A phenylalanine near the C-terminus of the target, a homeodomain-like domain-containing protein, marks one end of a helical binding site. From there a largely nonpolar surface runs toward a basic edge formed by an arginine and a lysine. The starting design, a 75-residue minibinder, lays its first and third helices across this surface.

The target sequence is: MEADRILNEYDLSKETAARYIDAITRMNQSETAEEIGVSRQTVNRYKNVFAEMTAQERSLLIASLAQDQFLEQATE

The starting design is: MSIEEVWEYFLDAFEEVVRALQRRASRRRIERLLAERRRELAEIASPEIVEKFMRPVRFYVEMELEELEEEDDDD

The predicted pose of the binder on its target:
């Protein structure tokens, strides 16, 4: 609920945020752009969006993304 | 070990990292904390599960450390 409000405020989907985080932690921005199918400028925009968030907003979003991964594993 | 136990362990580890960053722990101390928690999680979960949970934490840490470094330069 709080994570959905944060994502909506920054015009970012949870799916997009998850793909960005997964790629950017494993590769550089240029490679990330190719992996998730956007321009390098868009990857940089995502970085700036996360940088504009407060630390609390980032932590809530990260916890929500991790919870989705947990639920995905638990439904097997 | 159940996936619920892995989730609870992850939450405890993530909260610990958040608190350490709030207390301005050094990058080296944060990286040591992450490595320790990753190692412990690997004892109860597969490598794939460990990576799935640790990637978001690593992303959070990098964003916070970069922001703190910029604050130090702003004056």
């Amino acid at each position: 609920m709080e994570a959905d409000r944060i994502l909506n405020e920054y015009d970012l989907s949870k799916e997009t945020a998850a793909r960005y985080i997964d790629a950017i932690t494993r590769m550089n921005q240029s490679e990330t752009a190719e992996e998730i199918g956007v321009s390098r400028q868009t990857v940089n925009r995502y970085k700036n969006v996360f940088a504009e968030m407060t630390a609390q907003e980032r932590s809530l979003l990260i916890a929500s993304l991790a919870q989705d991964q947990f639920l995905e594993q638990a439904t097997e | 070990m159940s996936i619920e136990e892995v989730w609870e362990y992850f939450l405890d580890a993530f909260e610990e990292v958040v608190r350490a960053l709030q207390r301005r722990a050094s990058r080296r101390r944060i990286e040591r904390l992450l490595a320790e928690r990753r190692r412990e999680l690997a004892e109860i979960a597969s490598p794939e599960i460990v990576e799935k949970f640790m990637r978001p934490v690593r992303f959070y840490v990098e964003m916070e450390l970069e922001e703190l470094e910029e604050e130090d330069d702003d004056d």

All structures and outcomes here are computed, so each verdict reflects a prediction rather than a measured affinity. Each round changes the binder and compares it with the baseline, the best design up to that point, which is replaced only when a variant improves on it.

With Glu64Asp in place in the first round, predicted binding stays level. Glu64, on the binder's third helix, rests against target Ala55 and forms a salt bridge with target Arg58. The shorter aspartate keeps the charge but makes no lasting contact, which suggests that these interactions are dispensable.

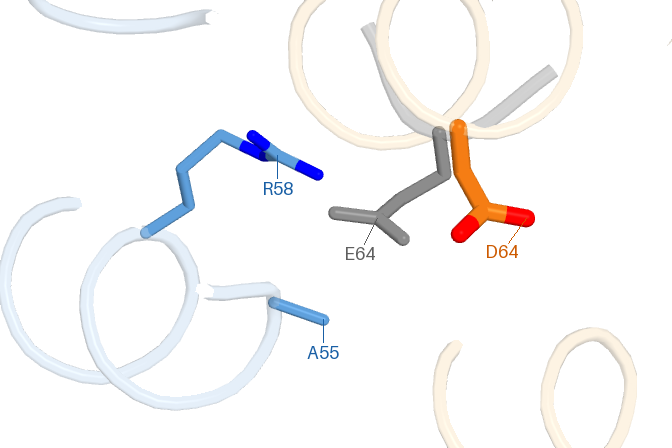
Glu64Asp beside target Ala55 and Arg58, with the old side chain in gray, the new one in orange and target residues in blue. In every panel, a dashed line is a polar contact in that particular model; the discussion ignores those that don't recur across predictions.

The Glu66Tyr variant is expected to keep the affinity of the baseline. On the same helix, a salt bridge to target Lys47 gives way to a ring that only grazes the lysine. The ion pair may be worth little, as is common where water competes for both charges.

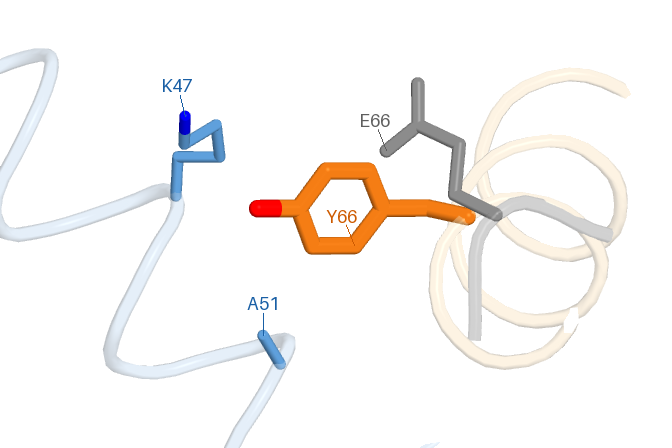
Glu66Tyr with target Lys47 and Ala51.

Were the binder to take on Glu64Lys, the predicted result would be a large loss of binding. The variant cannot be placed reliably on the target, so its contacts are unknown. Repulsion between the lysine and target Arg58, the glutamate's former partner, is tempting to invoke, but one substitution cannot establish a rule about charge.

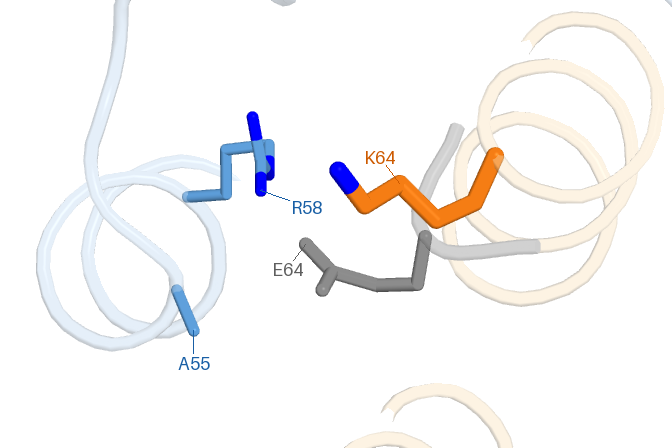
Glu64Lys with target Ala55 and Arg58.

Judged against the baseline, the modelled hold of Glu64Arg + Asp74Asn is neither firmer nor looser. Arg64 still meets target Ala55 but has no salt bridge, and binder Pro56 loses contact with target Ile62. Position 74, in the binder's tail, engages nothing in either form. Since arginine is tolerated here, positive charge alone does not account for the lysine result, which the contacts leave unexplained.

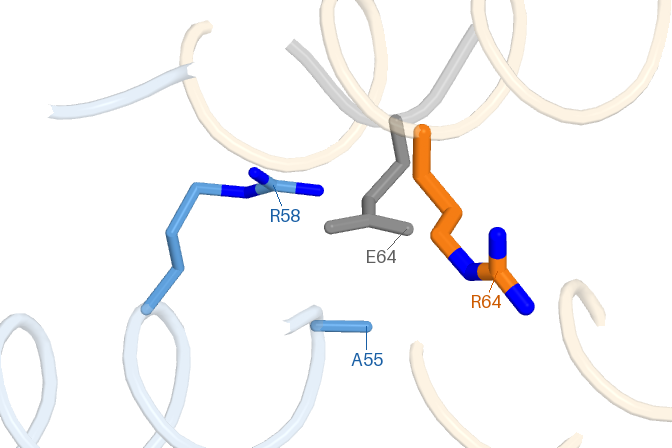
Glu64Arg with target Ala55 and Arg58.

With Glu66Asp, computed binding comes out about equal to the baseline. The shorter acid no longer pairs with target Lys47, again implying that this bridge adds little. The starting design remains the baseline.

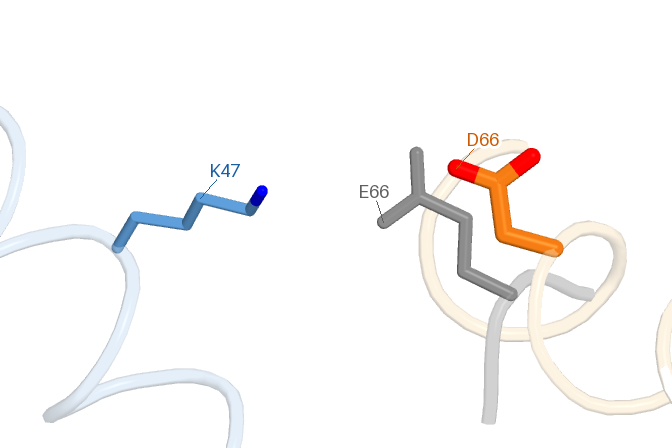
Glu66Asp with target Lys47.

With Trp7Leu + Pro56Phe in place, predicted binding rises. On the third helix, Pro56 touches only target Ile62, whereas Phe56 reaches target Ala18, Ile21, Ile62, Leu65, Ala66 and Gln69. On the first helix, Leu7 keeps the tryptophan's contacts with target Gln67 and Phe70 but gives up Ala66. Binder Phe14, Val18 and Ile49 gain target Ala63, Ser59 and Phe70 respectively, while binder Ile3 loses target Gln73.

The ring probably fills a nonpolar hollow that proline leaves open, and removing proline may also steady the helix, although neither change is tested alone. Both enter the baseline.

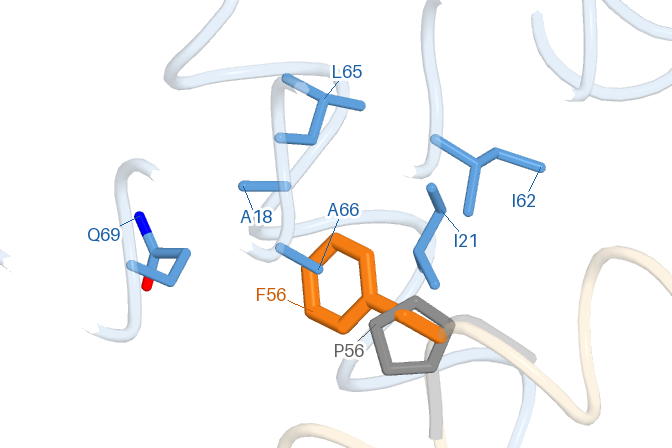
Pro56Phe among target Ala18, Ile21, Ile62, Leu65, Ala66 and Gln69.

The Leu11Met + Tyr60Ile variant is predicted to lose affinity. Met11, on the first helix, settles against target Ala63, which leucine only brushes. On the third helix, however, Tyr60 spans target Arg58, Ser59 and Ile62, and isoleucine retains just Ser59. Binder Glu64 also leaves target Ala55. The likelier cause is the loss of the broad ring, whose area a short, branched side chain cannot cover.

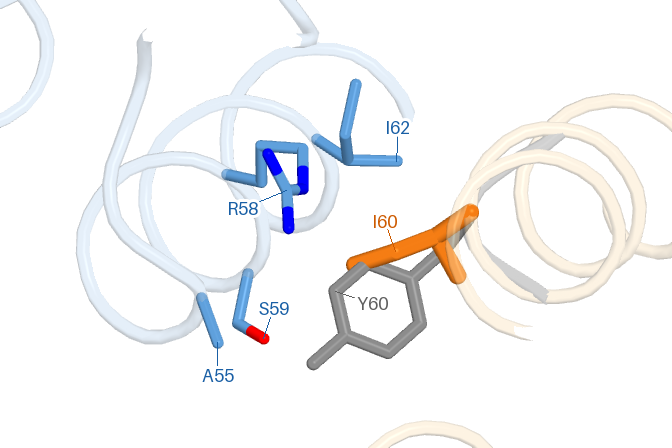
Tyr60Ile with target Ala55, Arg58, Ser59 and Ile62.

Were the binder to adopt Phe10Thr + Phe56Leu + Phe59Leu + Glu64Tyr, a large loss of binding would be expected. No dependable arrangement of the complex emerges. In the baseline, Phe10 covers target Ala66, Phe56 fills its hollow, and Phe59 nestles among target Tyr20, Ile21, Ile24, Thr25, Phe50 and Ile62. Shrinking all three plausibly empties the core of the interface, though the tyrosine at 64 may contribute.

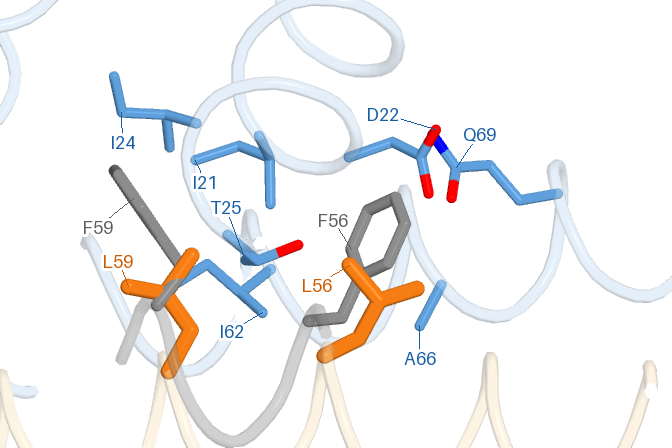
Phe56Leu + Phe59Leu with target Ile21, Ile24, Thr25, Ile62 and Ala66.

Against the baseline, the computed hold of Lys52Gly + Phe59His + Tyr60Leu + Glu64Asp is far looser. The binder's position is uncertain, so only the old contacts offer clues. Glycine removes a side chain that hydrogen-bonds to target Gln69 and may weaken the third helix, histidine brings polarity to the nonpolar seat of Phe59, and leucine lacks the ring of Tyr60. Glu64Asp, neutral by itself earlier, is the least likely culprit.

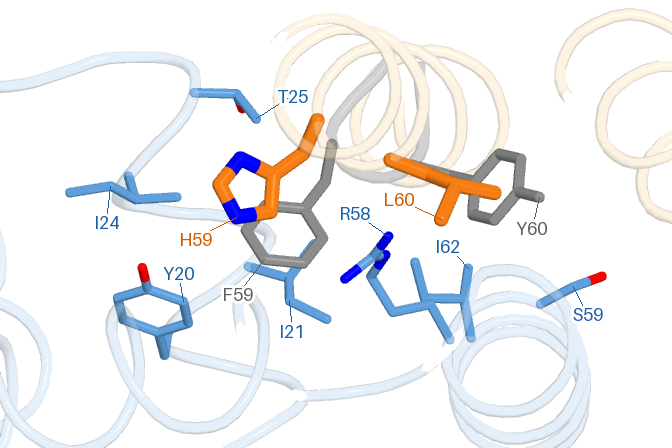
Phe59His + Tyr60Leu with target Tyr20, Ile21, Ile24, Arg58 and Ile62.

With Leu7Asn + Phe56Val + Phe59Ser + Glu64Asp, predicted binding comes out much weaker than for the baseline. Again there is no trustworthy model of the complex. Asparagine puts an amide where leucine meets target Phe70, and valine and serine are far smaller than the rings they replace. Lost nonpolar packing is a reasonable inference, but it cannot be assigned to one position.

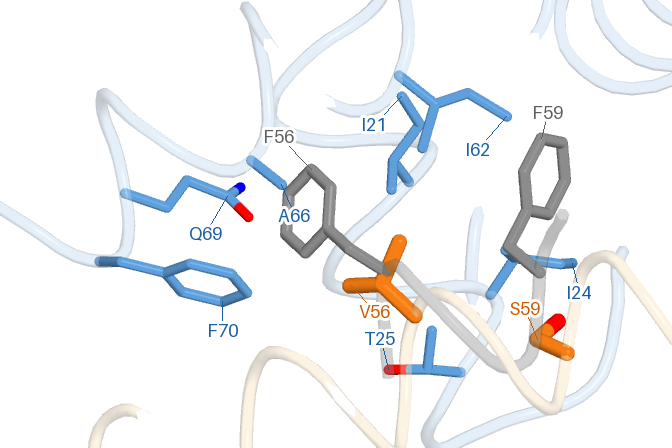
Phe56Val + Phe59Ser with target Ile21, Ile24, Ile62, Ala66 and Phe70.

With Arg55Lys + Tyr60Ile in place, modelled binding falls. Like the arginine, Lys55 on the third helix forms a salt bridge with target Asp22 while lying near the positive target Arg26. Ile60 this time touches target Arg58 and Ile62 but misses Ser59. Binder Leu11 gains target Ala63, and binder Phe56 loses target Ala18. In both rounds containing Tyr60Ile, isoleucine covers only part of the tyrosine's footprint, making it the stronger suspect.

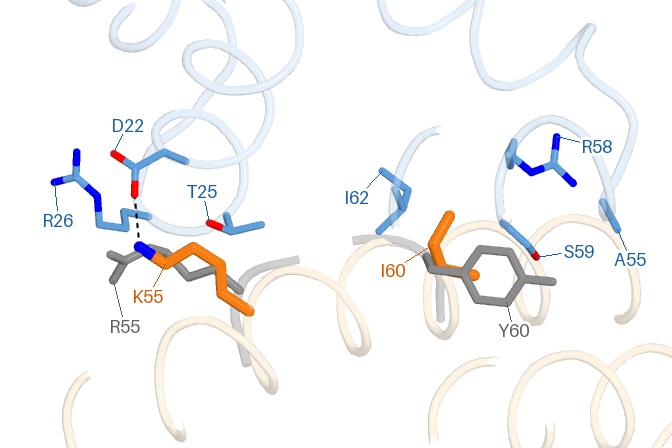
Arg55Lys + Tyr60Ile with target Asp22, Arg26, Arg58, Ser59 and Ile62.

The Val6Ile + Phe10Ile variant is expected to match the affinity of the baseline. Both positions lie on the first helix. Residue 6 leans on target Phe70 in either form, while residue 10 shifts from target Ala66 to Phe70. A nonpolar side chain without a ring apparently suffices at position 10, at least alongside Ile6.

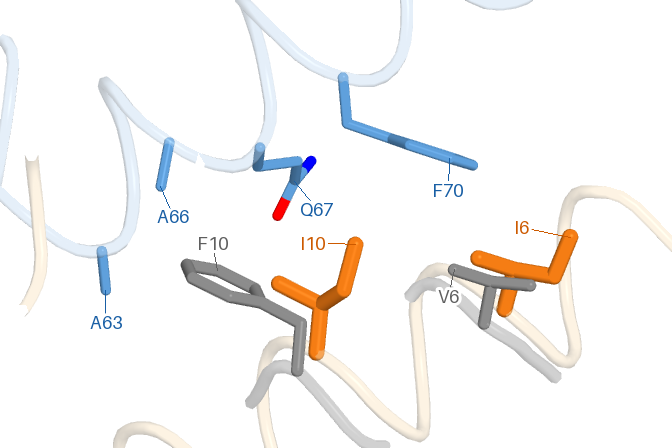
Val6Ile + Phe10Ile with target Ala63, Ala66, Gln67 and Phe70.

Were the binder to take on Phe10His + Phe14Asn, the predicted result would be a severe loss of binding. Phe10 lies against target Ala66, and Phe14, a turn along, against target Ser59, Ile62 and Ala63. Neither polar replacement holds a stable contact, and binder Val18 parts from target Ser59. Together with the previous round, this suggests that this face of the first helix needs to stay hydrophobic, since the target's alanines and isoleucine offer no side-chain hydrogen bonds.

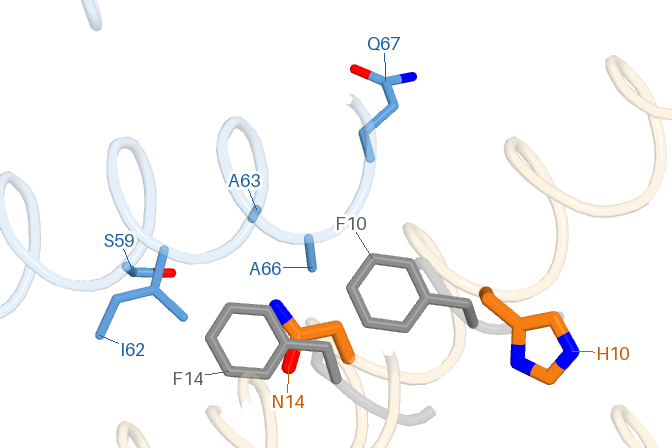
Phe10His + Phe14Asn with target Ser59, Ile62, Ala63, Ala66 and Gln67.

Judged against the baseline, the modelled hold of Leu11Ser + Arg55Asn + Tyr60Asp + Glu66Tyr is much looser. No reliable bound structure is found. Asparagine cannot form the salt bridge to target Asp22, aspartate puts a charge where a ring covered target Ile62, and serine removes nonpolar bulk from the first helix. Glu66Tyr alone was tolerated, so the cost probably lies among those three.

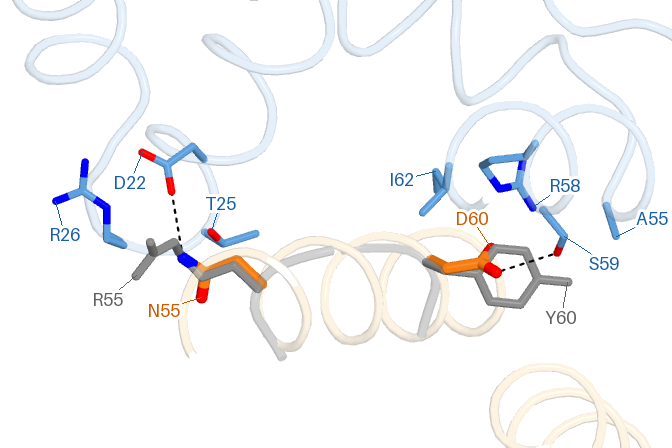
Arg55Asn + Tyr60Asp with target Asp22, Arg26, Arg58, Ser59 and Ile62.

With Val6Ile + Lys52Ser + Phe56Ala + Glu66Pro, computed binding comes out weaker than for the baseline. Ile6 stays on target Phe70 and Ser52 preserves the hydrogen bond to target Gln69, but Ala56 merely skims target Ile62 and Ala66, and Pro66 abandons target Lys47. Binder Val18, Arg55 and Glu64 also lose their packing against target Ser59, Arg26 and Ala55 respectively. The vacated hollow is a plausible cause, as is strain from a proline within the helix.

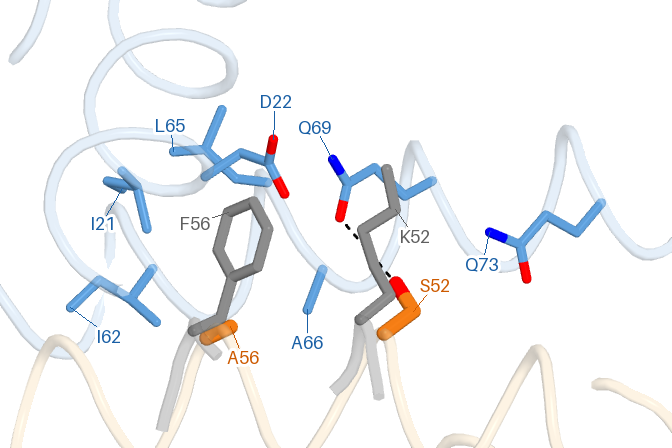
Lys52Ser + Phe56Ala with target Ile21, Ile62, Leu65, Ala66 and Gln69.

With Phe10Tyr + Val18Gln + Met63Phe + Glu67Trp in place, predicted binding falls. Tyr10 adds target Phe70, Gln18 hydrogen-bonds to target Ser59, and Phe63 adds target Lys47 to the methionine's partners there, Phe50, Ala51 and Arg58. Yet Trp67 forfeits a salt bridge to target Arg58 and finds no substitute, while binder Tyr60 and Glu64 slip off target Arg58 and Ala55 respectively. Disruption around that arginine may outweigh the new contacts.

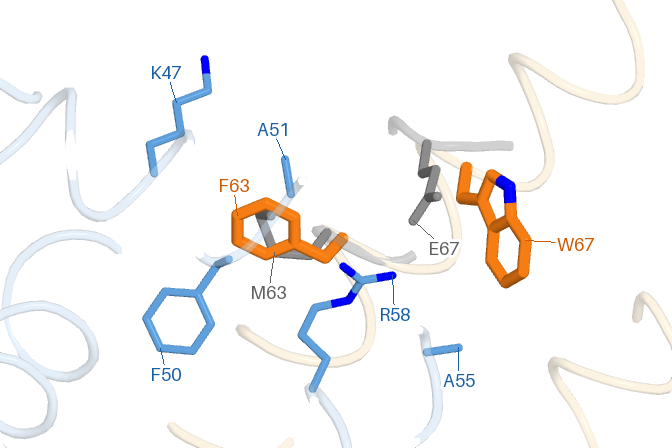
Met63Phe + Glu67Trp with target Lys47, Phe50, Ala51, Ala55 and Arg58.

The Leu7Trp + Lys52Ser variant is predicted to gain affinity. The restored tryptophan reaches target Ala66 as well as Gln67 and Phe70, while Ser52 loses the hydrogen bond and only brushes target Gln69 and Gln73. Binder Ile49 gains target Gln73 and Ala74, although binder Phe10 and Val18 release target Ala66 and Ser59 respectively. The broad indole may cover this end of the site better, or the small serine may let the third helix approach. Both changes are carried forward.

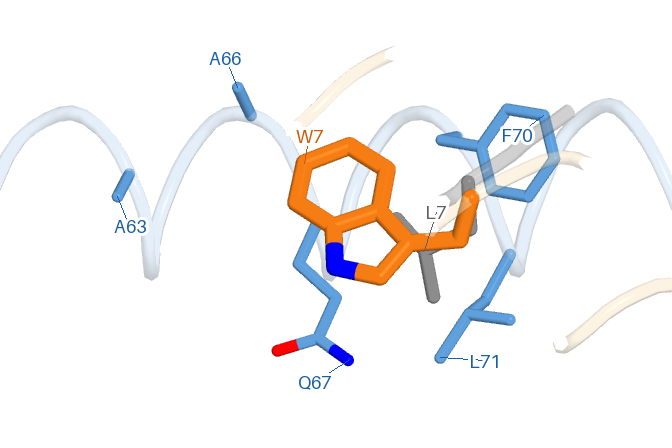
Leu7Trp with target Ala63, Ala66, Gln67, Phe70 and Leu71.

Were the binder to adopt Arg23Gly, the computed result would be an improvement in binding. This first-helix position has no persistent contact with the target before or after, so the contacts do not explain the gain. The change joins the baseline.

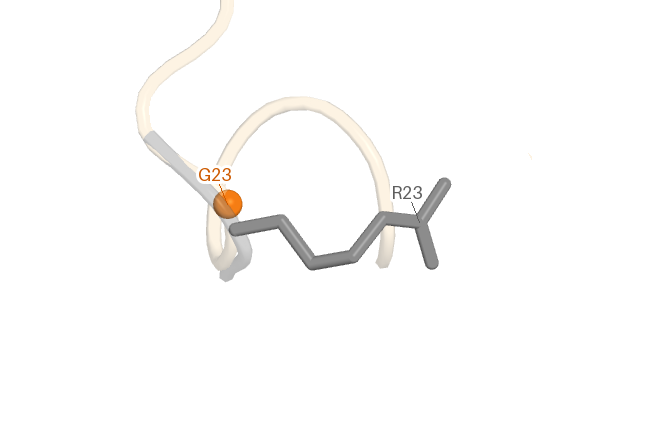
Arg23Gly, with no target residue near enough to be drawn.

Judged against the baseline, the predicted hold of Leu11His + Glu48Ser + Asp73Ala + Asp75Asn is firmer. Before and after, position 11 only grazes target Ala63 and position 48, on the third helix, only grazes target Gln73. Positions 73 and 75, at the binder's C-terminal end, stay unengaged, and binder Arg55 loses packing against target Asp22 while keeping the salt bridge. Shedding negative charge might suit a target that is acidic overall, but the contacts supply no explanation. All four changes are kept.

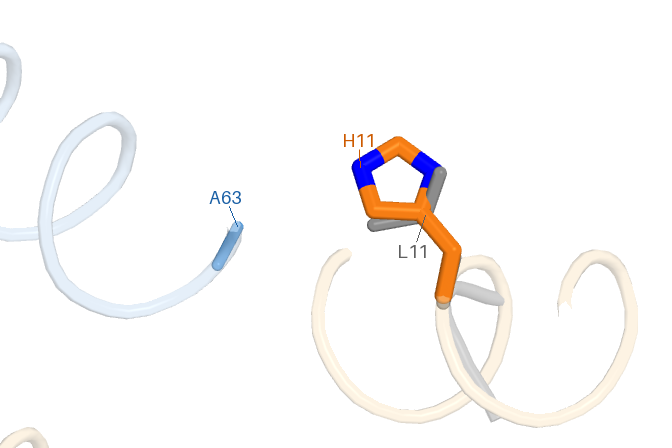
Leu11His with target Ala63.

This variant is the best overall and is predicted to bind far better than the starting design, with a confidently modelled interface. It carries Leu11His + Arg23Gly + Glu48Ser + Lys52Ser + Pro56Phe + Asp73Ala + Asp75Asn, position 7 having returned to tryptophan.

Its sequence is: MSIEEVWEYFHDAFEEVVRALQGRASRRRIERLLAERRRELAEIASPSIVESFMRFVRFYVEMELEELEEEDADN

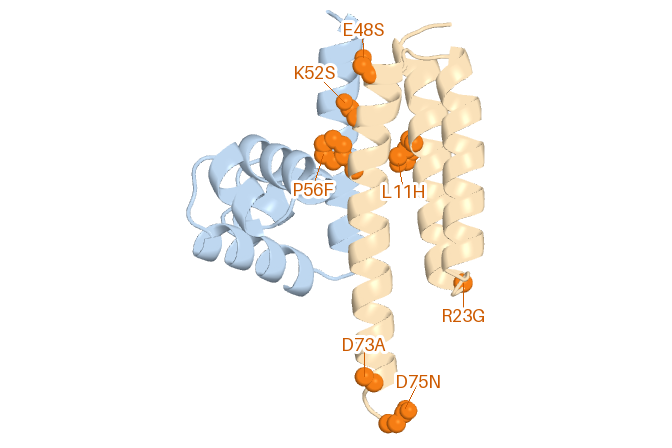
The final complex, with the target in pale blue, the binder in pale orange and side chains that differ from the start as orange spheres.

For this target, the predictions favor an aromatic core on the binder's third helix: Phe56 between target Ile21 and Leu65, Phe59 against target Ile24 and Phe50, and Tyr60 across target Arg58, Ser59 and Ile62. They also favor a hydrophobic face on the first helix, with Phe14 over target Ile62 and Ala63, and with Trp7 and nonpolar residues at 6 and 10 joining binder Ile3 and Ile49 around target Phe70. Most of these preferences are inferred from changes made in groups.

At the rim, the favored design keeps a positive residue at 55 facing target Asp22, and Met63 and Glu67 beside target Arg58. The salt bridges from binder positions 64 and 66 each appear dispensable, and some gains arise at positions with little or no target contact. The predictions argue against lysine at 64, smaller or more polar replacements for the rings at 56, 59 and 60, polar residues at 10 and 14 together, and, more tentatively, bulky aromatics at 63 and 67.